Side-chain changes in a minibinder against a Streptomyces condensation domain-containing protein

The target was a condensation domain-containing protein from Streptomyces bicolor.

Target sequence, possibly a single domain of the protein: MRALGEHAATGEFAQWAVVAAPPGLELEVLATGLGAVLDTHAVLRARVGQEATLVVGESGPAAGTLVTRVDAAGGDLDEAAGRAARAAVRRLDPSAGVMVRAVWVDAGPDRVGRLVLVAHHLVVDGVSWRILLP

Starting binder sequence: SRSERERMAKIIVELAMIKIAAFDILKDEEDRREIRDLVNEVLERAADMTVEELEEILEEFEEKFEEFIRRNR

The two are predicted to dock like this:
């Protein structure tokens, strides 16, 4: 199965990816990076309003509330990432504007870890790829 | 520095989002796989890169990615 589909959650219409993350990423650094992405792509801060419409406000949830660290030093990183993806999908909340979450799977200071990024399907279609690539 | 790490984190999140969205934006399965493999390869090596090196790679990736998007319209 494609990386997105292998860990599909029961939370409707969410997609995710698992990628390598540098050691010692730090949660606050990840939050700042995610926040910068949300600032660039306002649709990622959308919420589902009345009649299932997307509403993009001037602000959204603080990026620090959208990131989590999982201590996976000494463990199976792929298994930890899979659990993290499923948990993060369950914590999406489209009506509150929680459309994206990130999990740092921390493998310790000397090992490459994982980043799990989950996104509600509604906002994935709205990302402008020309803005992503400066 | 912390500023450099924050720039790196932004890029990592952007590349992860590209990996998520390739399935919905690109319809050719070979193009989808090529984008996913490129993102995976770059990010597997990111731990050994400076932010400047990663930014250079993204500039080359940008040209290739625009070509893929144009082909998939």
């Amino acid at each position: 199965m494609r990386a997105l589909g292998e860990h599909a959650a029961t939370g409707e219409f969410a997609q995710w990816a698992v990628v390598a993350a540098p050691p010692g990423l730090e949660l606050e650094v990840l939050a700042t990076g995610l926040g910068a992405v949300l600032d660039t792509h306002a649709v990622l801060r959308a919420r589902v309003g009345q009649e299932a419409t997307l509403v993009v406000g001037e602000s959204g949830p603080a990026a620090g509330t959208l990131v989590t660290r999982v201590d996976a030093a000494g463990g199976d990183l792929d298994e930890a990432a899979g659990r993290a993806a499923r948990a993060a999908v369950r914590r999406l909340d489209p009506s509150a504007g929680v459309m994206v979450r990130a999990v740092w799977v921390d493998a310790g200071p000397d090992r490459v870890g994982r980043l799990v990024l989950v996104a509600h399907h509604l906002v994935v279609d709205g990302v402008s790829w020309r803005i992503l690539l400066p | 520095s912390r500023s450099e790490r924050e720039r790196m984190a932004k890029i990592i999140v952007e590349l992860a989002m590209i990996k998520i969205a390739a399935f919905d934006i690109l319809k050719d399965e070979e193009d989808r796989r090529e984008i996913r493999d490129l993102v995976n390869e770059v990010l597997e090596r990111a731990a050994d890169m400076t932010v400047e090196e990663l930014e250079e790679i993204l500039e080359e990736f940008e040209e290739k990615f625009e070509e893929f998007i144009r082909r998939n319209r």

All structures and binding effects here were predicted by a model, and experiments might show otherwise.

Design 1 made the binder changes Ala21Phe, Asn40Tyr and Ala47Trp. Ala21 had touched target Trp129, Ala47 had touched target Pro22, and Asn40 had grazed target Val18 and Val19. Predicted binding was reduced relative to the start. Phe21 and Trp47 reached additional target residues, but binder Ile12, Val13 and Ala16 each lost a contact, suggesting that the added bulk displaced the first helix.

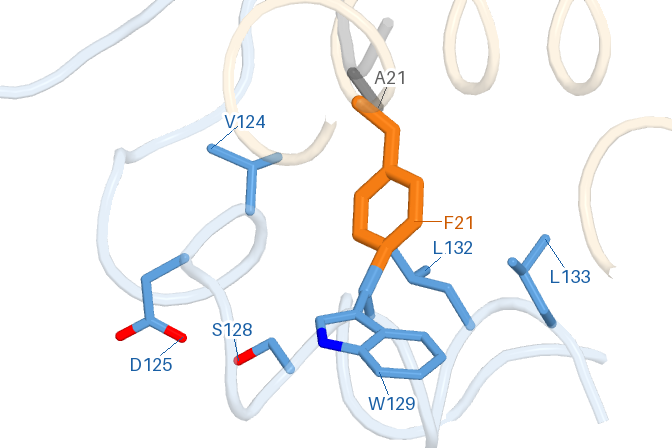
Ala21Phe near target Val124, Trp129 and Leu132, with the old side chain gray, the new one orange and target residues blue. These views use one predicted model apiece and draw its polar contacts as dashes; the text goes by what most predictions agree on, which may be fewer bonds.

Design 2, also built on the start, combined Ala9Tyr, Lys19Trp and Glu29Asp. Ala9 had rested on target Val29, Lys19 had hydrogen-bonded to the backbone of target Val18, and Glu29 had no stable contact. Predicted binding was greatly reduced. Tyr9 reached target Leu25, but Trp19 lacked the backbone bond. That loss, or crowding at position 9, may have been responsible.

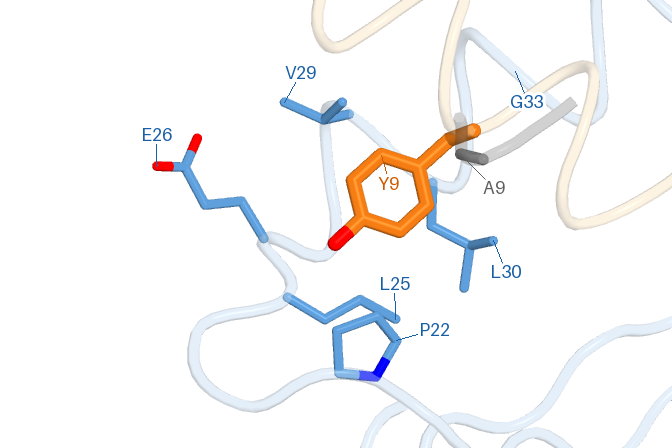
Ala9Tyr beside target Leu25 and Val29.

Design 3 applied Phe23His and Leu43Ala to the start, where Phe23 had brushed target Gln15 and Leu43 had leaned on target Val19. Predicted binding improved, making this the current lead. His23 had no lasting contact, while Ala43 touched both Val19 and Ala20 of the target. The smaller side chain perhaps let the second helix settle against this strand.

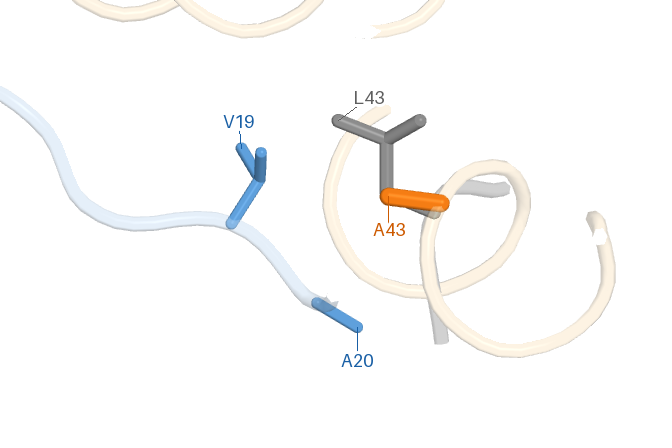
Leu43Ala facing target Val19 and Ala20.

Design 4 added Glu6Val, Ile12Leu and Glu44Asp to the current lead. On the target, Glu6 had touched Val29 and Thr32, Ile12 had touched Leu115, and Glu44 had touched Ala20. Predicted binding was essentially unchanged, and the changes were dropped. Val6 kept only Thr32, Leu12 switched to target Pro22, and Asp44 only grazed Ala20, apparently at little net cost.

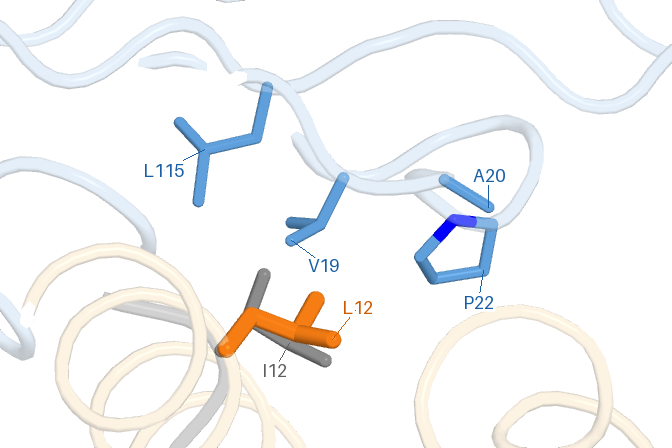
Ile12Leu near target Pro22 and Leu115.

Design 5 tried Glu6Trp, Ala9Lys and Ile69Val. Glu6 and Ala9 had both met target Val29, and Ile69 had met target Trp129. Predicted binding was sharply reduced. The binder could not be placed reliably, so no new contacts could be read. A long, charged lysine may have fitted poorly against Val29, although the other changes could have contributed.

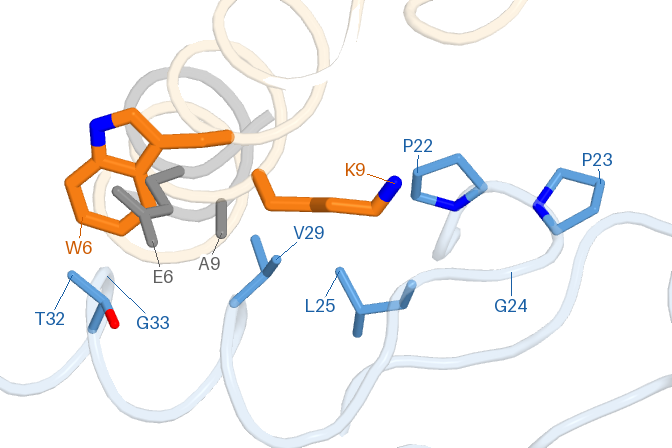
Ala9Lys and Glu6Trp with target Leu25, Val29 and Thr32.

Design 6 introduced Lys10Arg, Asn40Asp and Leu58Tyr. Lys10 had lain along target Gly33 and Ala36, Asn40 had skimmed target Val18, and Leu58 had no steady target partner. With predicted binding improved, this became the current lead. Arg10 retained Ala36, and elsewhere binder Glu14 gained a hydrogen bond to target His41 while binder Met17 reached target Trp129. The changed residues gained little themselves, so the benefit may have been indirect.

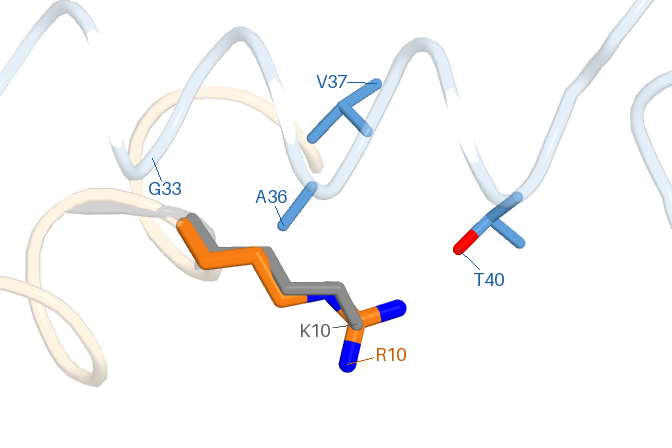
Lys10Arg alongside target Gly33, Ala36 and Val37.

Design 7 carried Ile12Val, Glu14Phe and Ala43Met. Ile12 had touched target Pro22 and Leu115, Glu14 had bonded to target His41, and Ala43 had faced target Val19 and Ala20. A large reduction in predicted binding followed. Val12 and Phe14 made only glancing contacts, without the hydrogen bond. Met43 kept its partners, but binder Glu44 and Ala47 lost theirs, as though methionine had propped the second helix away.

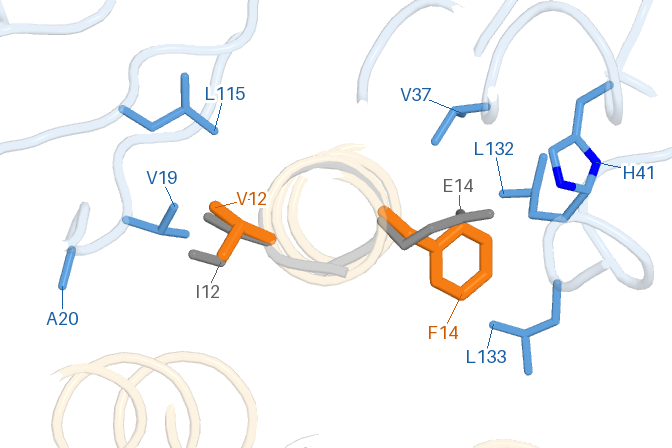
Glu14Phe and Ile12Val with target Val19, Val37, His41 and Leu115.

Design 8 combined Arg5Tyr, Ala43Phe and Phe65Gln. Arg5 had formed a salt bridge with target Glu26, Ala43 had touched target Val19 and Ala20, and Phe65 had no stable contact. Predicted binding was greatly reduced. Gln65 reached target Leu133, but the salt bridge disappeared and binder Glu44 and Ala47 again lost contact, which also pointed to limited room at position 43.

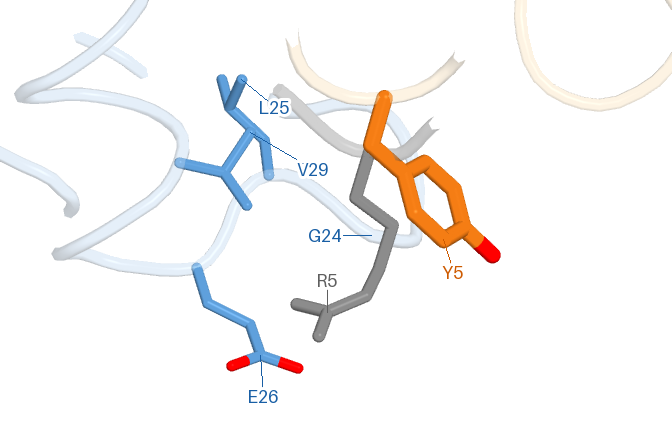
Arg5Tyr near target Gly24, Glu26 and Val29.

Design 9 made Glu6Ile, Ile25Met and Ala47Gln. On the target, Glu6 had met Val29 and Thr32, Ile25 had met Trp129, and Ala47 had met Pro22. This left predicted binding about unchanged, and the current lead stood. Ile6 kept the same partners, Met25 added target Gly126, and Gln47 moved to target Pro23, suggesting fairly tolerant positions.

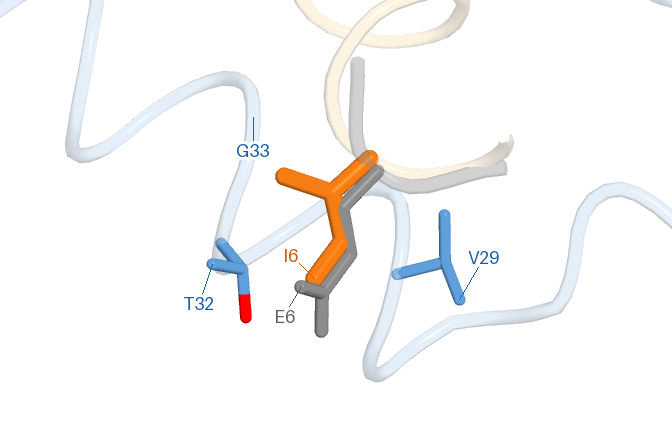
Glu6Ile beside target Val29 and Thr32.

Design 10 paired Met17Phe with Glu44Asp. Met17 had sat among target Leu44, Leu117 and Trp129, and Glu44 against target Ala20. Predicted binding remained roughly unchanged. Phe17 exchanged Trp129 for target Val100 and Val127, probably an even trade of hydrophobic surface.

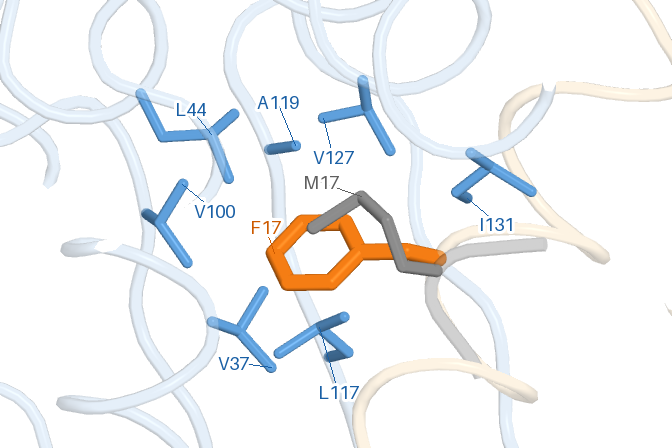
Met17Phe among target Leu44, Val100, Leu117 and Val127.

Design 11 tested Ala16Asp, Ala21Ser and Glu44Asp. Ala16 had touched target Val19 and Leu117, Ala21 target Trp129, and Glu44 target Ala20. Predicted binding was about unchanged. Asp16 hydrogen-bonded to the target backbone at Val18 and Leu117, while Ser21 lost Trp129. The cost of burying a carboxylate may have offset the new bonds.

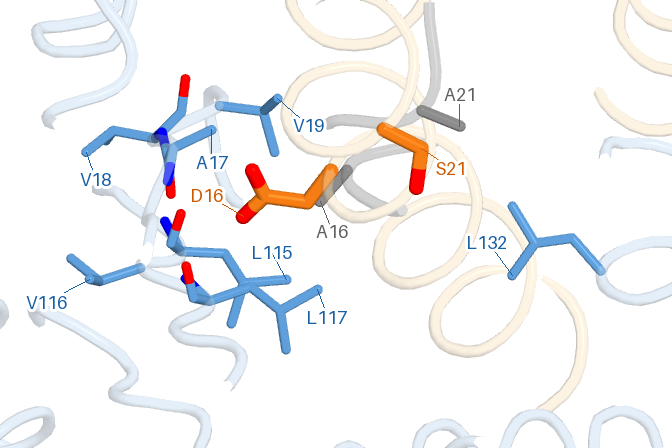
Ala16Asp and Ala21Ser with target Val18, Val19, Leu117 and Leu132.

Design 12 brought in Glu14Tyr, Ala21Tyr and Asp40Ile. Glu14 had engaged target Val37 and His41, Ala21 had touched target Trp129, and Asp40 had grazed target Val18 and Val19. Predicted binding was strongly reduced. Tyr14 preserved the His41 bond and Tyr21 spread over target Val127 to Trp129, yet binder Met17 lost Trp129. As in design 1, a ring at position 21 may have disturbed the fit, though both designs also changed position 40.

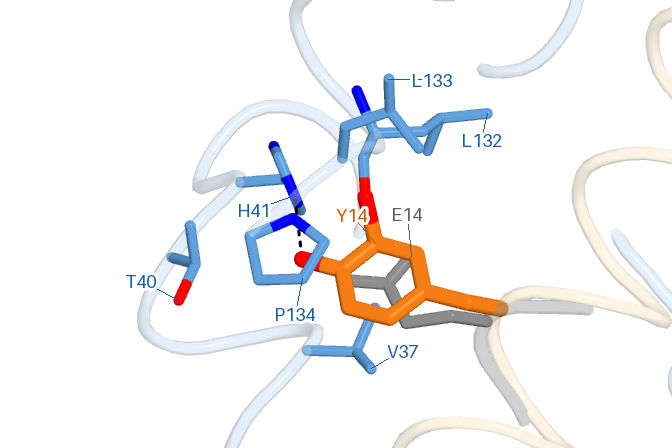
Glu14Tyr near target Val37, His41 and Leu132.

Design 13 consisted of Asp24Glu, Ala47Gly and Ile69Leu. Asp24 had only skimmed target Gln15, Val124 and Asp125, while Ala47 had touched target Pro22 and Ile69 target Leu133. Predicted binding came out essentially unchanged. The longer Glu24 hydrogen-bonded to Gln15, a gain possibly cancelled by the weaker contact of Gly47 with Pro22.

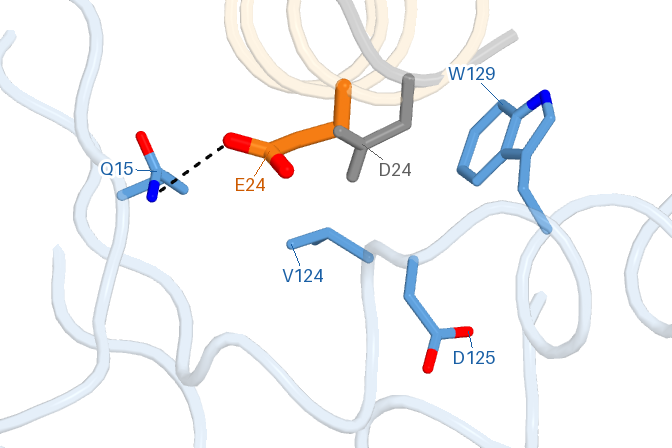
Asp24Glu with target Gln15, Val124 and Asp125.

Design 14 made Met8Gln and Ala21Asn, where Met8 had brushed target Pro22 and Ala21 had rested on target Trp129. Predicted binding was nearly unchanged. Gln8 settled against Pro22 and Asn21 kept Trp129, so position 21 seemed to accept a modest polar side chain.

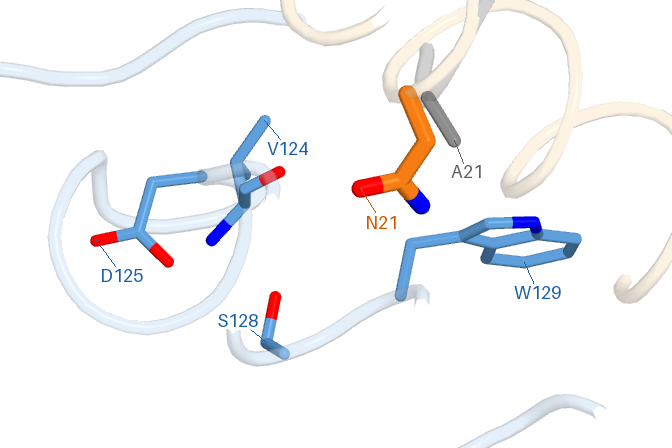
Ala21Asn beside target Val124 and Trp129.

Design 15 combined Arg10Gln, Met17Leu and Glu67Arg. Arg10 had touched target Ala36, Met17 had touched target Leu44, Leu117 and Trp129, and Glu67 had no lasting contact. The changes left predicted binding about unchanged. Gln10 and Leu17 kept all those partners, suggesting that neither the charge at 10 nor the sulfur at 17 was essential.

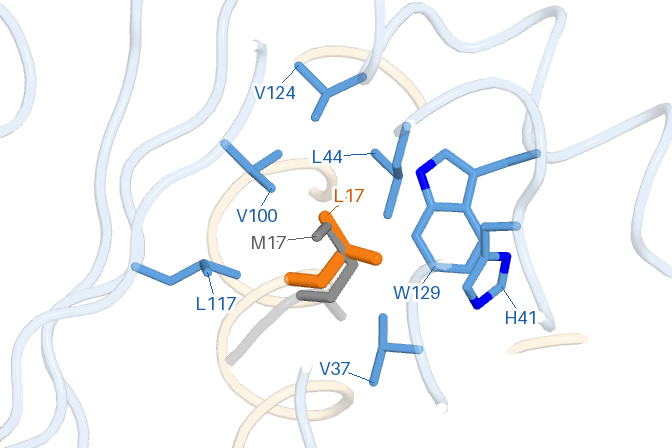
Met17Leu among target Leu44, Leu117 and Trp129.

Design 16 paired Arg2Tyr with Glu14Tyr. Arg2 had formed a salt bridge with target Glu28, and Glu14 a hydrogen bond with target His41. Predicted binding was roughly unchanged. Tyr2 found target Thr32 and Ala36, perhaps compensating for the bridge, and Tyr14 kept the His41 bond. This made Glu14Tyr a less likely cause of the reduction in design 12.

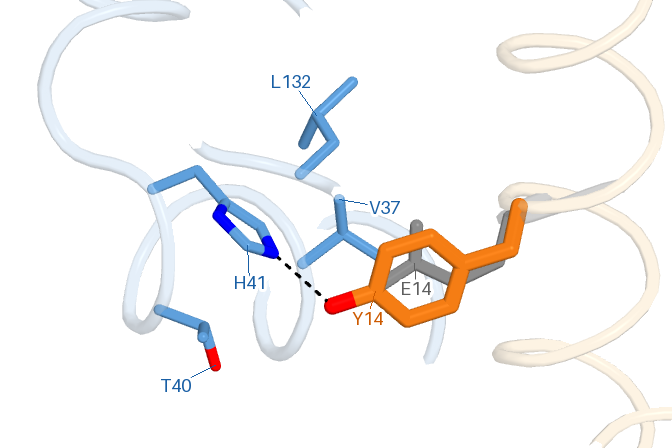
Glu14Tyr beside target Val37, Thr40 and His41.

Design 17 applied Met17Leu, Ile25Leu and Phe61Ile to the current lead, still design 6. Met17 had met target Leu44, Leu117 and Trp129, Ile25 had also met Trp129, and Phe61 had no steady target contact. Predicted binding improved, and the changes were kept. Leu17 traded Leu44 for target His41, Leu25 moved to target Asp125, and binder Asp24 closed in on target Gln15. The contacts did not clearly explain the gain, and Met17Leu had brought none in the company of design 15's changes.

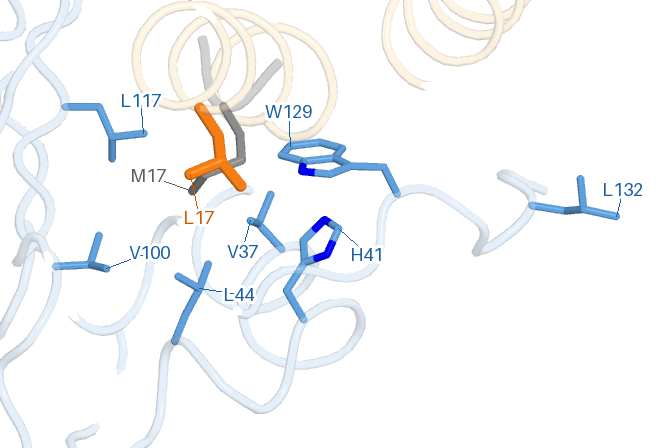
Met17Leu with target His41, Leu117 and Trp129.

Design 17 was the best overall, with a confidently modelled interface and predicted binding greatly improved over the start. It carried Lys10Arg, Met17Leu, Phe23His, Ile25Leu, Asn40Asp, Leu43Ala, Leu58Tyr and Phe61Ile.

Final binder sequence: SRSERERMARIIVELALIKIAAHDLLKDEEDRREIRDLVDEVAERAADMTVEELEEIYEEIEEKFEEFIRRNR

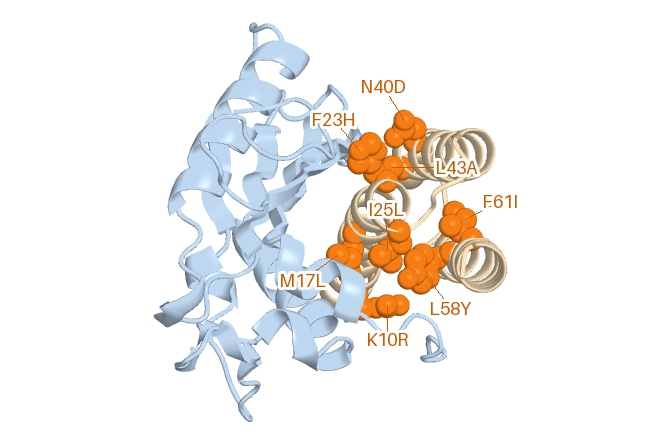
The final complex, with the target pale blue, the binder pale orange and side chains that differ from the start as orange spheres.

The predictions favored an interface carried by a hydrophobic face on the binder's first helix. There, Ile12, Val13, Ala16, Leu17, Ile18 and Ile20 covered target Val19, Val37, Leu115, Leu117, Val124 and Trp129. Polar side chains bordered this face: a hydrogen-bonding residue at 14, glutamate or tyrosine, for target His41, lysine at 19 for the backbone of target Val18, and an acidic residue at 24 for target Gln15.

The predictions also favored small side chains where the helices approached the target: alanine at 9 against target Val29, alanine at 43 against target Val19 and Ala20, and alanine, serine or asparagine at 21. They disfavored designs with large residues at 9 or 43, aromatic rings at 21, tyrosine in place of binder Arg5, or loss of the hydrogen bonds at 14 or 19, even when new contacts appeared. Since every design combined several changes, these preferences remained inferences.